A tryptophan on one of the target's strands was the most distinctive residue of this site, sitting beside a short polar loop and near a helical face of alanines, arginines and a leucine. The target was a PPOX class F420-dependent oxidoreductase from Gammaproteobacteria, and the binder was a nanobody. All the structures and binding effects here were computed, not measured.

Target sequence: MTDPMAQSDLDSDPAHPPEFASAECINLVTRRRNGAEVATPVWFVPWNDKVCLRTATRFGKVKRLRNDPLVRYAACDWDGKVSGPWLEGRAELILATDARATAIDRLLDARYGERRAEMNRLMQAEGMEPIFIAITADAP

Starting nanobody: QVQLQESGGGLVQPGGSLRLSCAASGSISSFLNMGWYRQPPGKQREWVATIFNDGLTIYADSVKGRFAISRDNAKNTVYLQMNDLKPEDTAVYYCNAREVVKGSWGQGTQVTVSS

Co-folded model of the target and the binder:
Amino acid sequence: MTDPMAQSDLDSDPAHPPEFASAECINLVTRRRNGAEVATPVWFVPWNDKVCLRTATRFGKVKRLRNDPLVRYAACDWDGKVSGPWLEGRAELILATDARATAIDRLLDARYGERRAEMNRLMQAEGMEPIFIAITADAP
Amino acid sequence: QVQLQESGGGLVQPGGSLRLSCAASGSISSFLNMGWYRQPPGKQREWVATIFNDGLTIYADSVKGRFAISRDNAKNTVYLQMNDLKPEDTAVYYCNAREVVKGSWGQGTQVTVSS
């Protein structure tokens, strides 16, 4: 018989396959209003049982998510080459002023280090307003 | 792998207070953040509060102003002070220590707010 507490430990990240732990990116698929899919590799961190990321308000994926929050995503390398199964989920937009944005931002800084610091400087130089995304996986 | 053990749960009347503790088997100063989550009966686990390694704290809206997260690095322990407890605070409370990709979870401690 398994210990009930051991079962809760086994569920600590039940929604995401192990490829997400080692992948540099997710390939995030959002949909245009005509149904066309747009795939973009993005940096991410797991947090709050979700896959979380930062982008900028002016990017097309943000406009698409305001219209349709349903997404597909998969672990991938920097070039977008998928390394595991595709998941379906629902994306929530999180404003930079939200307390959750602070948690996501600090985790991304820790994961990607100086490469992210350089991207932050580029975003600032371009006047880009950041926005965050948290993806909840659909039940299997 | 750091092991986490929560304590301090129990039965309390509405308006009461409890202090939860989360003792770690190793140093907590190297984690990016530690936090508290709770699972109400029949619901999914939800975020409650986070404390970062530099001392910044953030809270879910439902507990802001009533709960306070703190830590003691010398004792490798994180605390959740819960004041003005309400029946909707009834849940199993879990401690979490977060590396970048992977989180370590405690086994949980039951908090029941009932008259």
């Amino acid at each position: 018989m398994t210990d009930p507490m051991a079962q809760s430990d086994l569920d600590s990240d039940p929604a995401h396959p192990p490829e997400f732990a080692s992948a540099e990116c997710i390939n995030l698929v959002t949909r245009r209003r005509n149904g066309a899919e747009v795939a973009t590799p993005v940096w991410f961190v797991p947090w709050n049982d979700k896959v979380c990321l930062r982008t900028a308000t002016r990017f097309g994926k943000v406009k698409r998510l305001r219209n349709d929050p349903l997404v597909r995503y998969a672990a991938c390398d920097w070039d977008g080459k998928v390394s595991g199964p595709w998941l379906e989920g629902r994306a929530e937009l999180i404003l930079a002023t939200d307390a959750r944005a602070t948690a996501i931002d600090r985790l991304l800084d820790a994961r990607y280090g100086e490469r992210r610091a350089e991207m932050n400087r580029l975003m600032q130089a371009e006047g880009m307003e950041p926005i965050f995304i948290a993806i909840t996986a659909d039940a299997p | 792998q750091v092991q986490l053990q929560e304590s301090g749960g129990g039965l309390v009347q509405p308006g009461g207070s409890l202090r939860l503790s989360c003792a770690a088997s190793g140093s907590i100063s190297s984690f990016l953040n530690m936090g508290w989550y709770r699972q109400p009966p029949g619901k999914q686990r939800e975020w409650v509060a986070t404390i970062f390694n530099d001392g910044l704290t953030i809270y879910a809206d439902s507990v802001k102003g009533r709960f306070a997260i703190s830590r003691d690095n010398a004792k490798n322990t994180v605390y959740l002070q819960m004041n003005d407890l309400k029946p909707e605070d009834t849940a199993v409370y879990y401690c979490n220590a977060r590396e970048v990709v992977k989180g370590s979870w405690g086994q949980g401690t039951q908090v029941t707010v009932s008259s």

Numbering runs sequentially along each chain, not by an antibody scheme, and both chains have a W47. At the start, the binder's framework residues Y37 and W47 covered the target's N48, W47 and R100. CDR1 and CDR2 lay along the target helix running from A99, where binder D54 formed a salt bridge with target R106. CDR3 reached the target's A21, P46, L107, A110 and R111. Each mutant was built on the current lead, initially this starting design, and every change was in the binder.

The first mutant combined V101I and G103S in CDR3. V101 had rested against the target's A21, P46 and R111, while G103 had no stable partner. Predicted binding rose sharply, and this became the current lead. I101 kept the same neighbours and S103 stayed clear of the target, but the pose shifted and binder Y37 gained a hydrogen bond to target W47. Isoleucine's extra carbon may have filled its niche better, or serine may have steadied the loop.

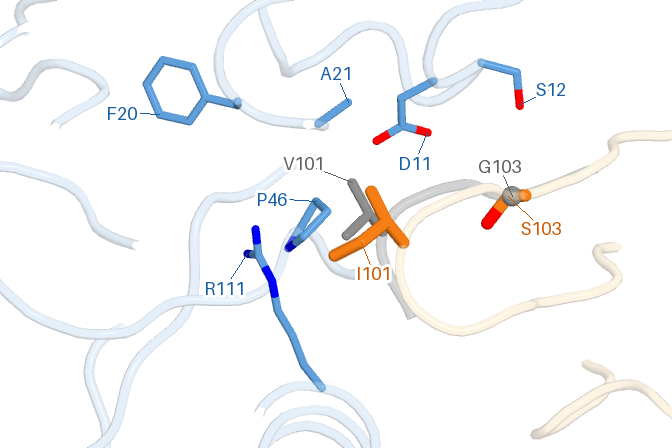
V101I and G103S near target A21, P46 and R111, with old side chains in gray, new ones in orange and target residues in blue. Only one of the repeated predictions is pictured each time, with dashes for its possible hydrogen bonds; the discussion ignores those that don't recur across predictions.

Next came F52G and L56K in CDR2. F52 had lain across the target's T102, A103 and R106, and L56 had grazed T102 and R106. The mutant showed a large loss in computed affinity relative to the current lead. No reliable pose emerged. Glycine removed a broad nonpolar surface and lysine put a positive charge near an arginine, so either could have been responsible.

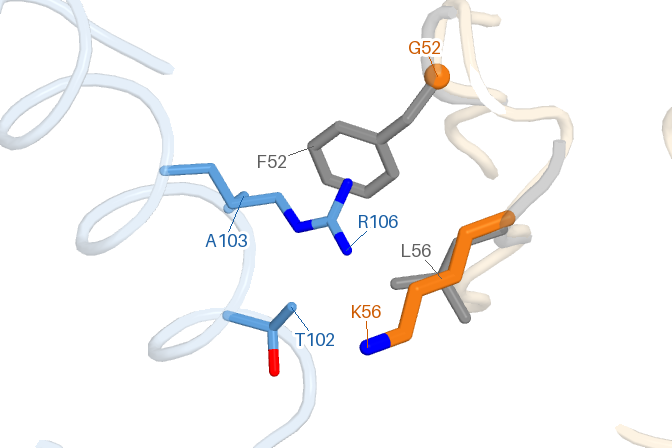
F52G and L56K overlaid on the lead's pose, beside target T102, A103 and R106.

V100L and I101V changed adjacent CDR3 residues, the first touching target A110 and R111, the second A21, P46 and R111. This binder was predicted to underperform the current lead by a wide margin. L100 kept its partners, but V101 held only R111. That suggested the longer side chain mattered at 101, though leucine at 100 may also have displaced the loop.

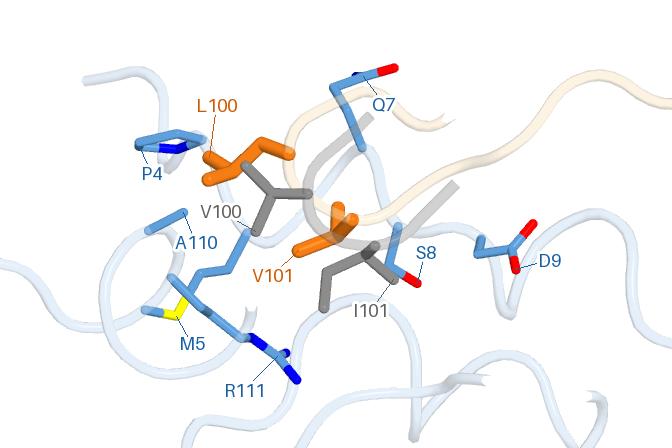
V100L and I101V with target A110, R111 and residues near the target's N-terminus.

F52D was paired with K102H. F52 had covered target T102, A103 and R106, while K102 in CDR3 only brushed D9 and D11. Together they seemed to hurt modelled binding badly. The complex could not be placed with confidence. Aspartate might in principle pair with R106, but it was probably a poor substitute for a ring over the helix's small side chains.

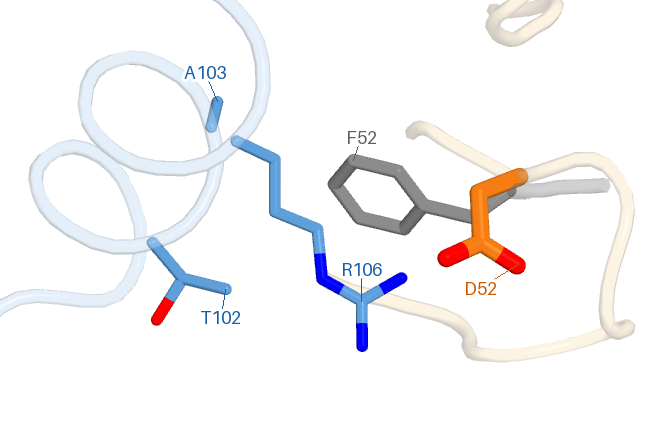
F52D overlaid on the lead's pose, beside target T102, A103 and R106.

S103P and S104N replaced two CDR3 serines that had no lasting contact with the target. Predicted binding dropped steeply. P103 reached target D13 and N104 found no partner, while the pose moved and binder I58 left target A99. Proline restricts the backbone, so it may have repositioned the loop at a cost elsewhere.

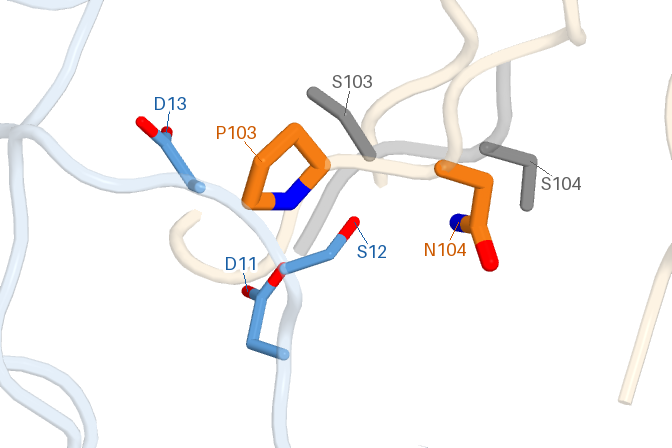
S103P and S104N near target D11, S12 and D13.

D54Y and L56W put aromatic rings into CDR2, replacing the salt bridge to target R106 and a light touch on T102 and R106. Expected affinity ended up far below that of the current lead. There was no dependable pose to inspect. Tyrosine could not supply the negative charge, and two large rings may have crowded the helix.

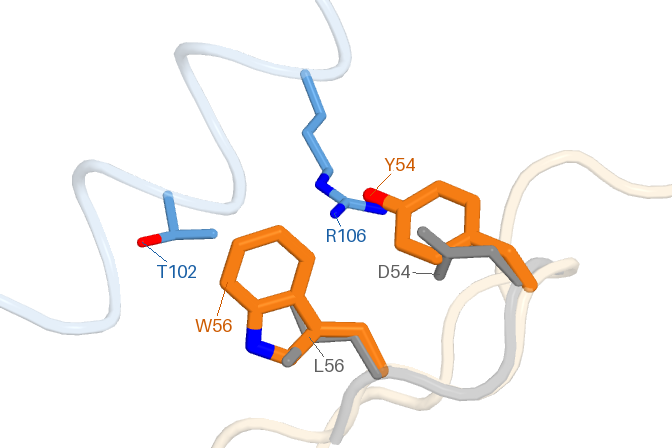
D54Y and L56W overlaid on the lead's pose, beside target T102 and R106.

Another mutant carried I58Q and K102I. I58 in CDR2 had sat on the target's A99 and A103, and K102 had skimmed D9 and D11. It was predicted to bind much more weakly than the current lead. Its placement was uncertain too. A polar amide plausibly suited the two alanines poorly, though the change at 102 could have contributed.

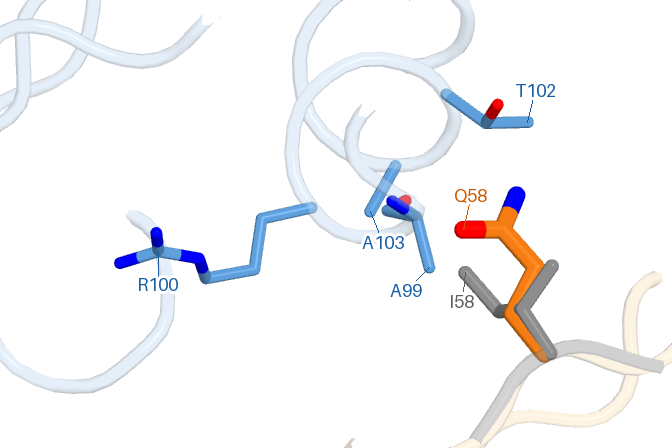
I58Q overlaid on the lead's pose, near target A99, R100, T102 and A103.

L32I in CDR1 came with R98Q in CDR3. L32 had touched target A110, while R98 had leaned on L107 and hydrogen-bonded to the backbone of P46. The pair seemed to help predicted binding, and the mutant became the current lead. The pose shifted, I32 moved onto L107, and binder I58 lost target A103. Q98 preserved both of the arginine's interactions. Keeping the hydrogen bond while shedding positive charge may have suited this arginine-rich site, but neither change was tested alone.

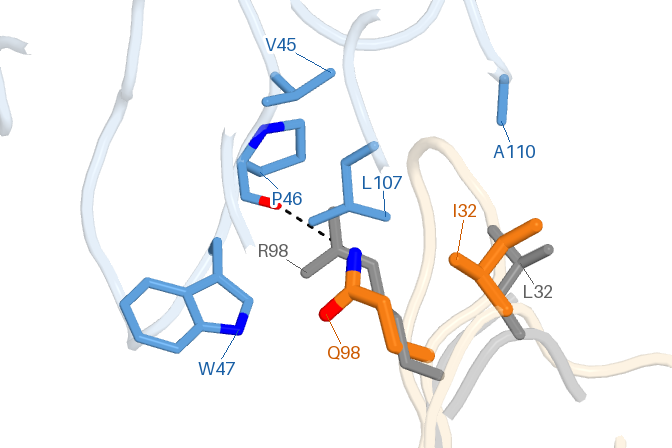
L32I and R98Q with target P46, W47, L107 and A110.

N33M and K102T followed. N33 in CDR1 had only just reached the target's W47 and L107, and K102 by then had no steady partner. Computed binding rose, and both changes were carried into the new lead. M33 settled against target A103 and L107, while T102 stayed off the target. The likeliest explanation was that a flexible, nonpolar side chain fitted this hydrophobic patch better than a short amide.

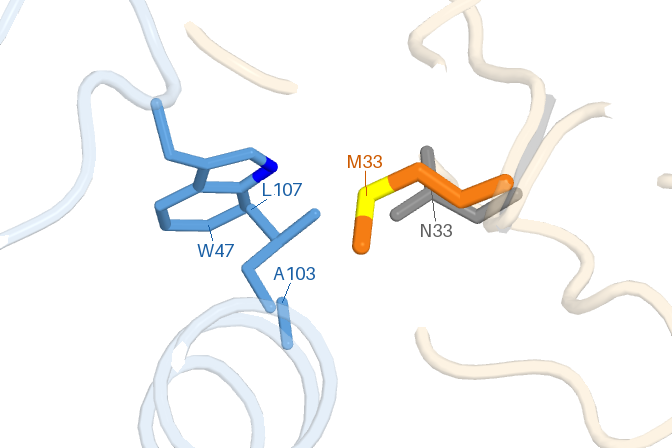
N33M beside target W47, A103 and L107.

I101P and S103Y returned to CDR3, where I101 had nestled against target A21, P46 and R111 and S103 had touched nothing consistently. The prediction was a large loss of affinity relative to the current lead. Y103 hydrogen-bonded to target D13 and met P46, and binder V100 gained L107. P101, however, lost R111 and scarcely reached A21 and P46. The added contacts apparently could not make up for a poorly filled niche or a constrained loop.

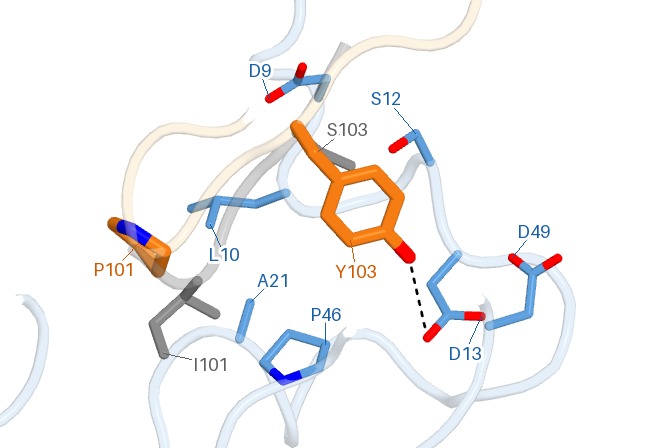
I101P and S103Y near target D13, A21 and P46.

M33F was combined with T102K. M33 had contacted the target's A103 and L107, and T102 had no regular contact. This mutant underperformed the current lead in the prediction. F33 added target W47, binder I32 gained R106, and K102 remained unengaged. Binder Q98 picked up target W47 but lost its hydrogen bond to P46, so the rigid ring may have crowded it out of position.

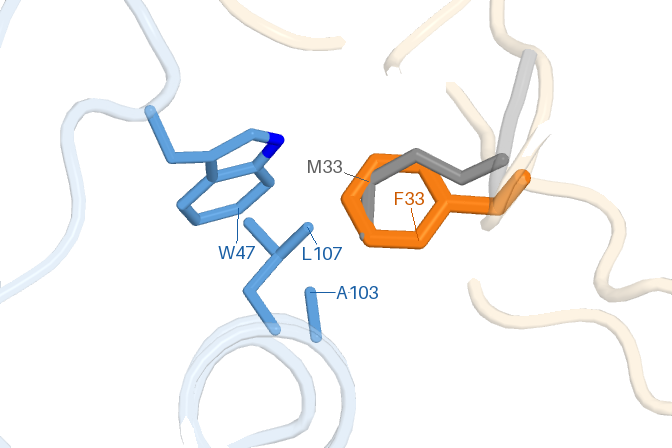
M33F beside target W47, A103 and L107.

Q98F and S104N replaced the glutamine that bonded to target P46 and touched L107, along with a serine that had no partner. They seemed to hurt computed binding severely. F98 lay against P46 and L107, N104 brushed target D9, and binder M33 gained target W47. Phenylalanine's side chain cannot donate a hydrogen bond, which probably left the P46 backbone unsatisfied. S104N had now appeared in two poor mutants, so it could not be cleared.

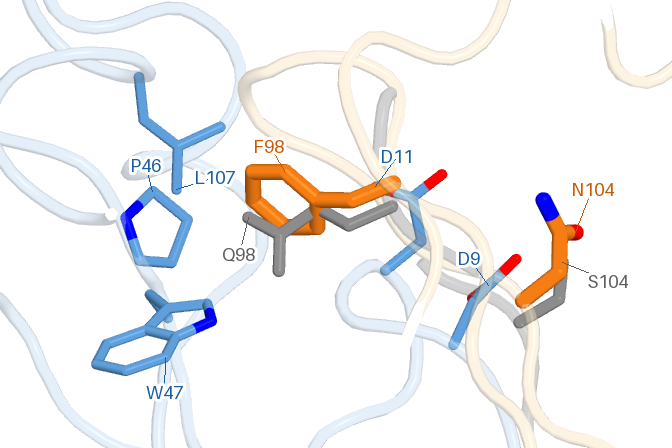
Q98F and S104N near target D9, P46, W47 and L107.

M33I and F52L altered two residues on the target helix, M33 over A103 and L107 and F52 over T102, A103 and R106. Modelled binding fell a long way. I33 kept its partners, but L52 made only glancing contact with its own, and a new hydrogen bond from binder N53 to target R106 did not compensate. Leucine probably lacked the ring's breadth, although branching at 33 may also have cost something.

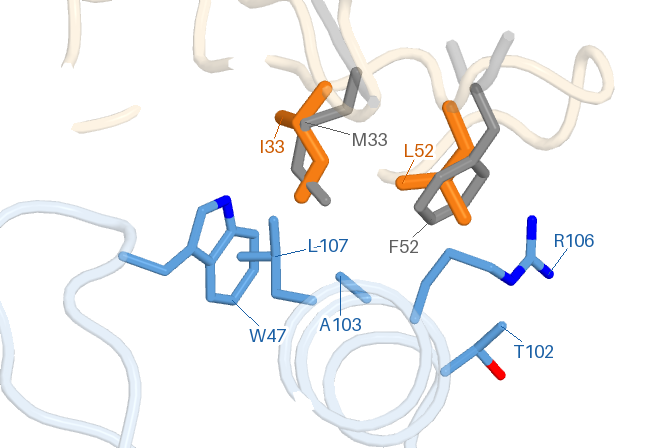
M33I and F52L against target T102, A103, R106 and L107.

I32M was tried with T50Y in CDR2. I32 had by then been resting on target L107 and A110, and T50 had lightly touched target W47. Predicted affinity came out far lower than the current lead's. M32 added R106, and Y50 both pressed on and hydrogen-bonded to target W47. Binder Q98 lost its P46 bond and its L107 contact, which suggested that the added bulk had displaced a more useful interaction.

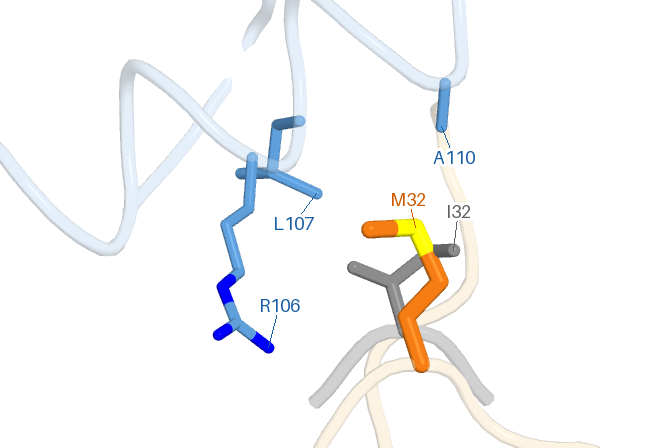
I32M beside target R106, L107 and A110.

N53R and T102R introduced arginines where N53 in CDR2 had grazed target R106 and T102 had been free of the target. This binder roughly matched the current lead in predicted binding and was not carried forward. R53 made no steady contact and R102 only brushed target D11. Both probably sat too far toward the edge to matter much.

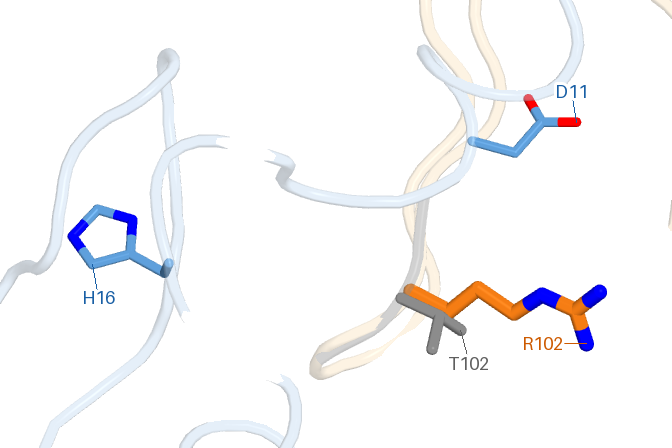
T102R near target D11 and H16.

M33L and I58L changed the residue on target A103 and L107 and the one on A99. The pair seemed to make little difference to modelled binding, so the lead stayed as it was. L33 kept only L107, while L58 moved to target T102 and A103. Binder L56 gained R106, F52 lost T102, and Y37 lost its bond to target W47. Similar nonpolar side chains appeared to redistribute the contacts with no net benefit.

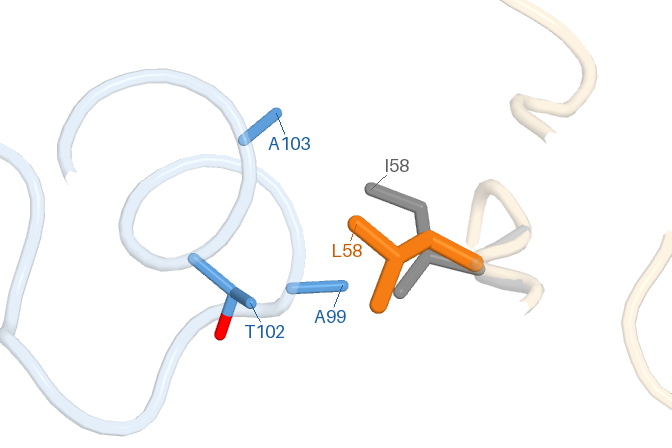
I58L beside target A99, T102 and A103.

I58V and T102G shortened the residue on target A99 and one with no stable partner. Predicted binding dropped. V58 touched target T102 instead, G102 remained out of contact, and binder M33 gained target W47, while Q98 lost its bond to P46. The contacts did not reveal which change caused that, though glycine may have loosened CDR3.

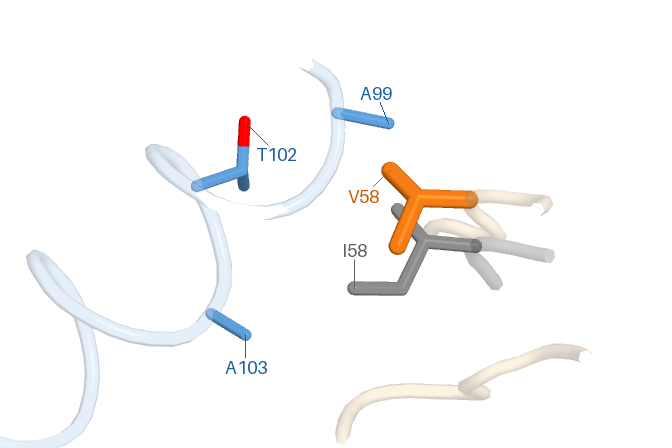
I58V beside target A99, T102 and A103.

The best design overall was the lead obtained with N33M and K102T, which also carried L32I, R98Q, V101I and G103S. It was predicted to bind far better than the start, with a confidently modelled interface.

Final nanobody: QVQLQESGGGLVQPGGSLRLSCAASGSISSFIMMGWYRQPPGKQREWVATIFNDGLTIYADSVKGRFAISRDNAKNTVYLQMNDLKPEDTAVYYCNAQEVITSSWGQGTQVTVSS

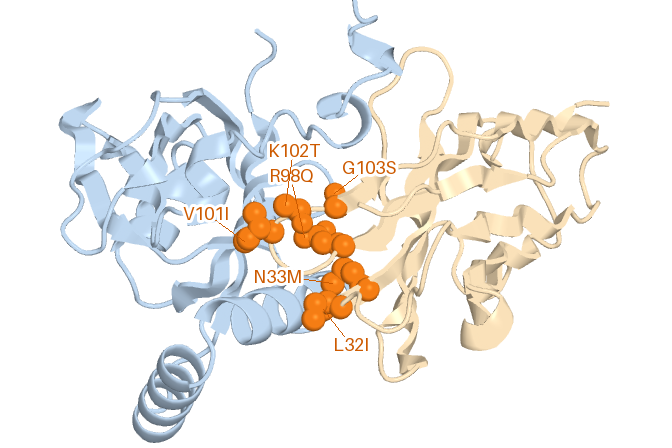
The whole final complex, with the target in pale blue, the binder in pale orange and side chains that differ from the start as orange spheres.

Since the changes came in pairs, preferences at single positions remained inferences. Along the target helix, the predictions favored nonpolar cover of moderate size: the binder's I32 on L107 and A110, M33 on A103 and L107, and I58 on A99, with leucines tolerated together at 33 and 58. They also favored the ring of F52 over the target's T102, A103 and R106, and the acidic D54 beside R106. In CDR3, they favored V100 and I101 against the target's A110, R111, A21 and P46, and a neutral hydrogen-bond donor at 98 for the P46 backbone. The framework completed the interface, with binder Y37 and W47 on target W47, R45 paired with target D49, and W105 on target L10.

The predictions went against shrinking binder position 52 or 101, losing the acid at 54, making 58 polar, and putting proline into CDR3. They also disfavored aromatic bulk at 33, 50 or 98, which added contacts but came with the loss of the P46 hydrogen bond. Peripheral positions 53 and 102 looked more forgiving, with little to gain.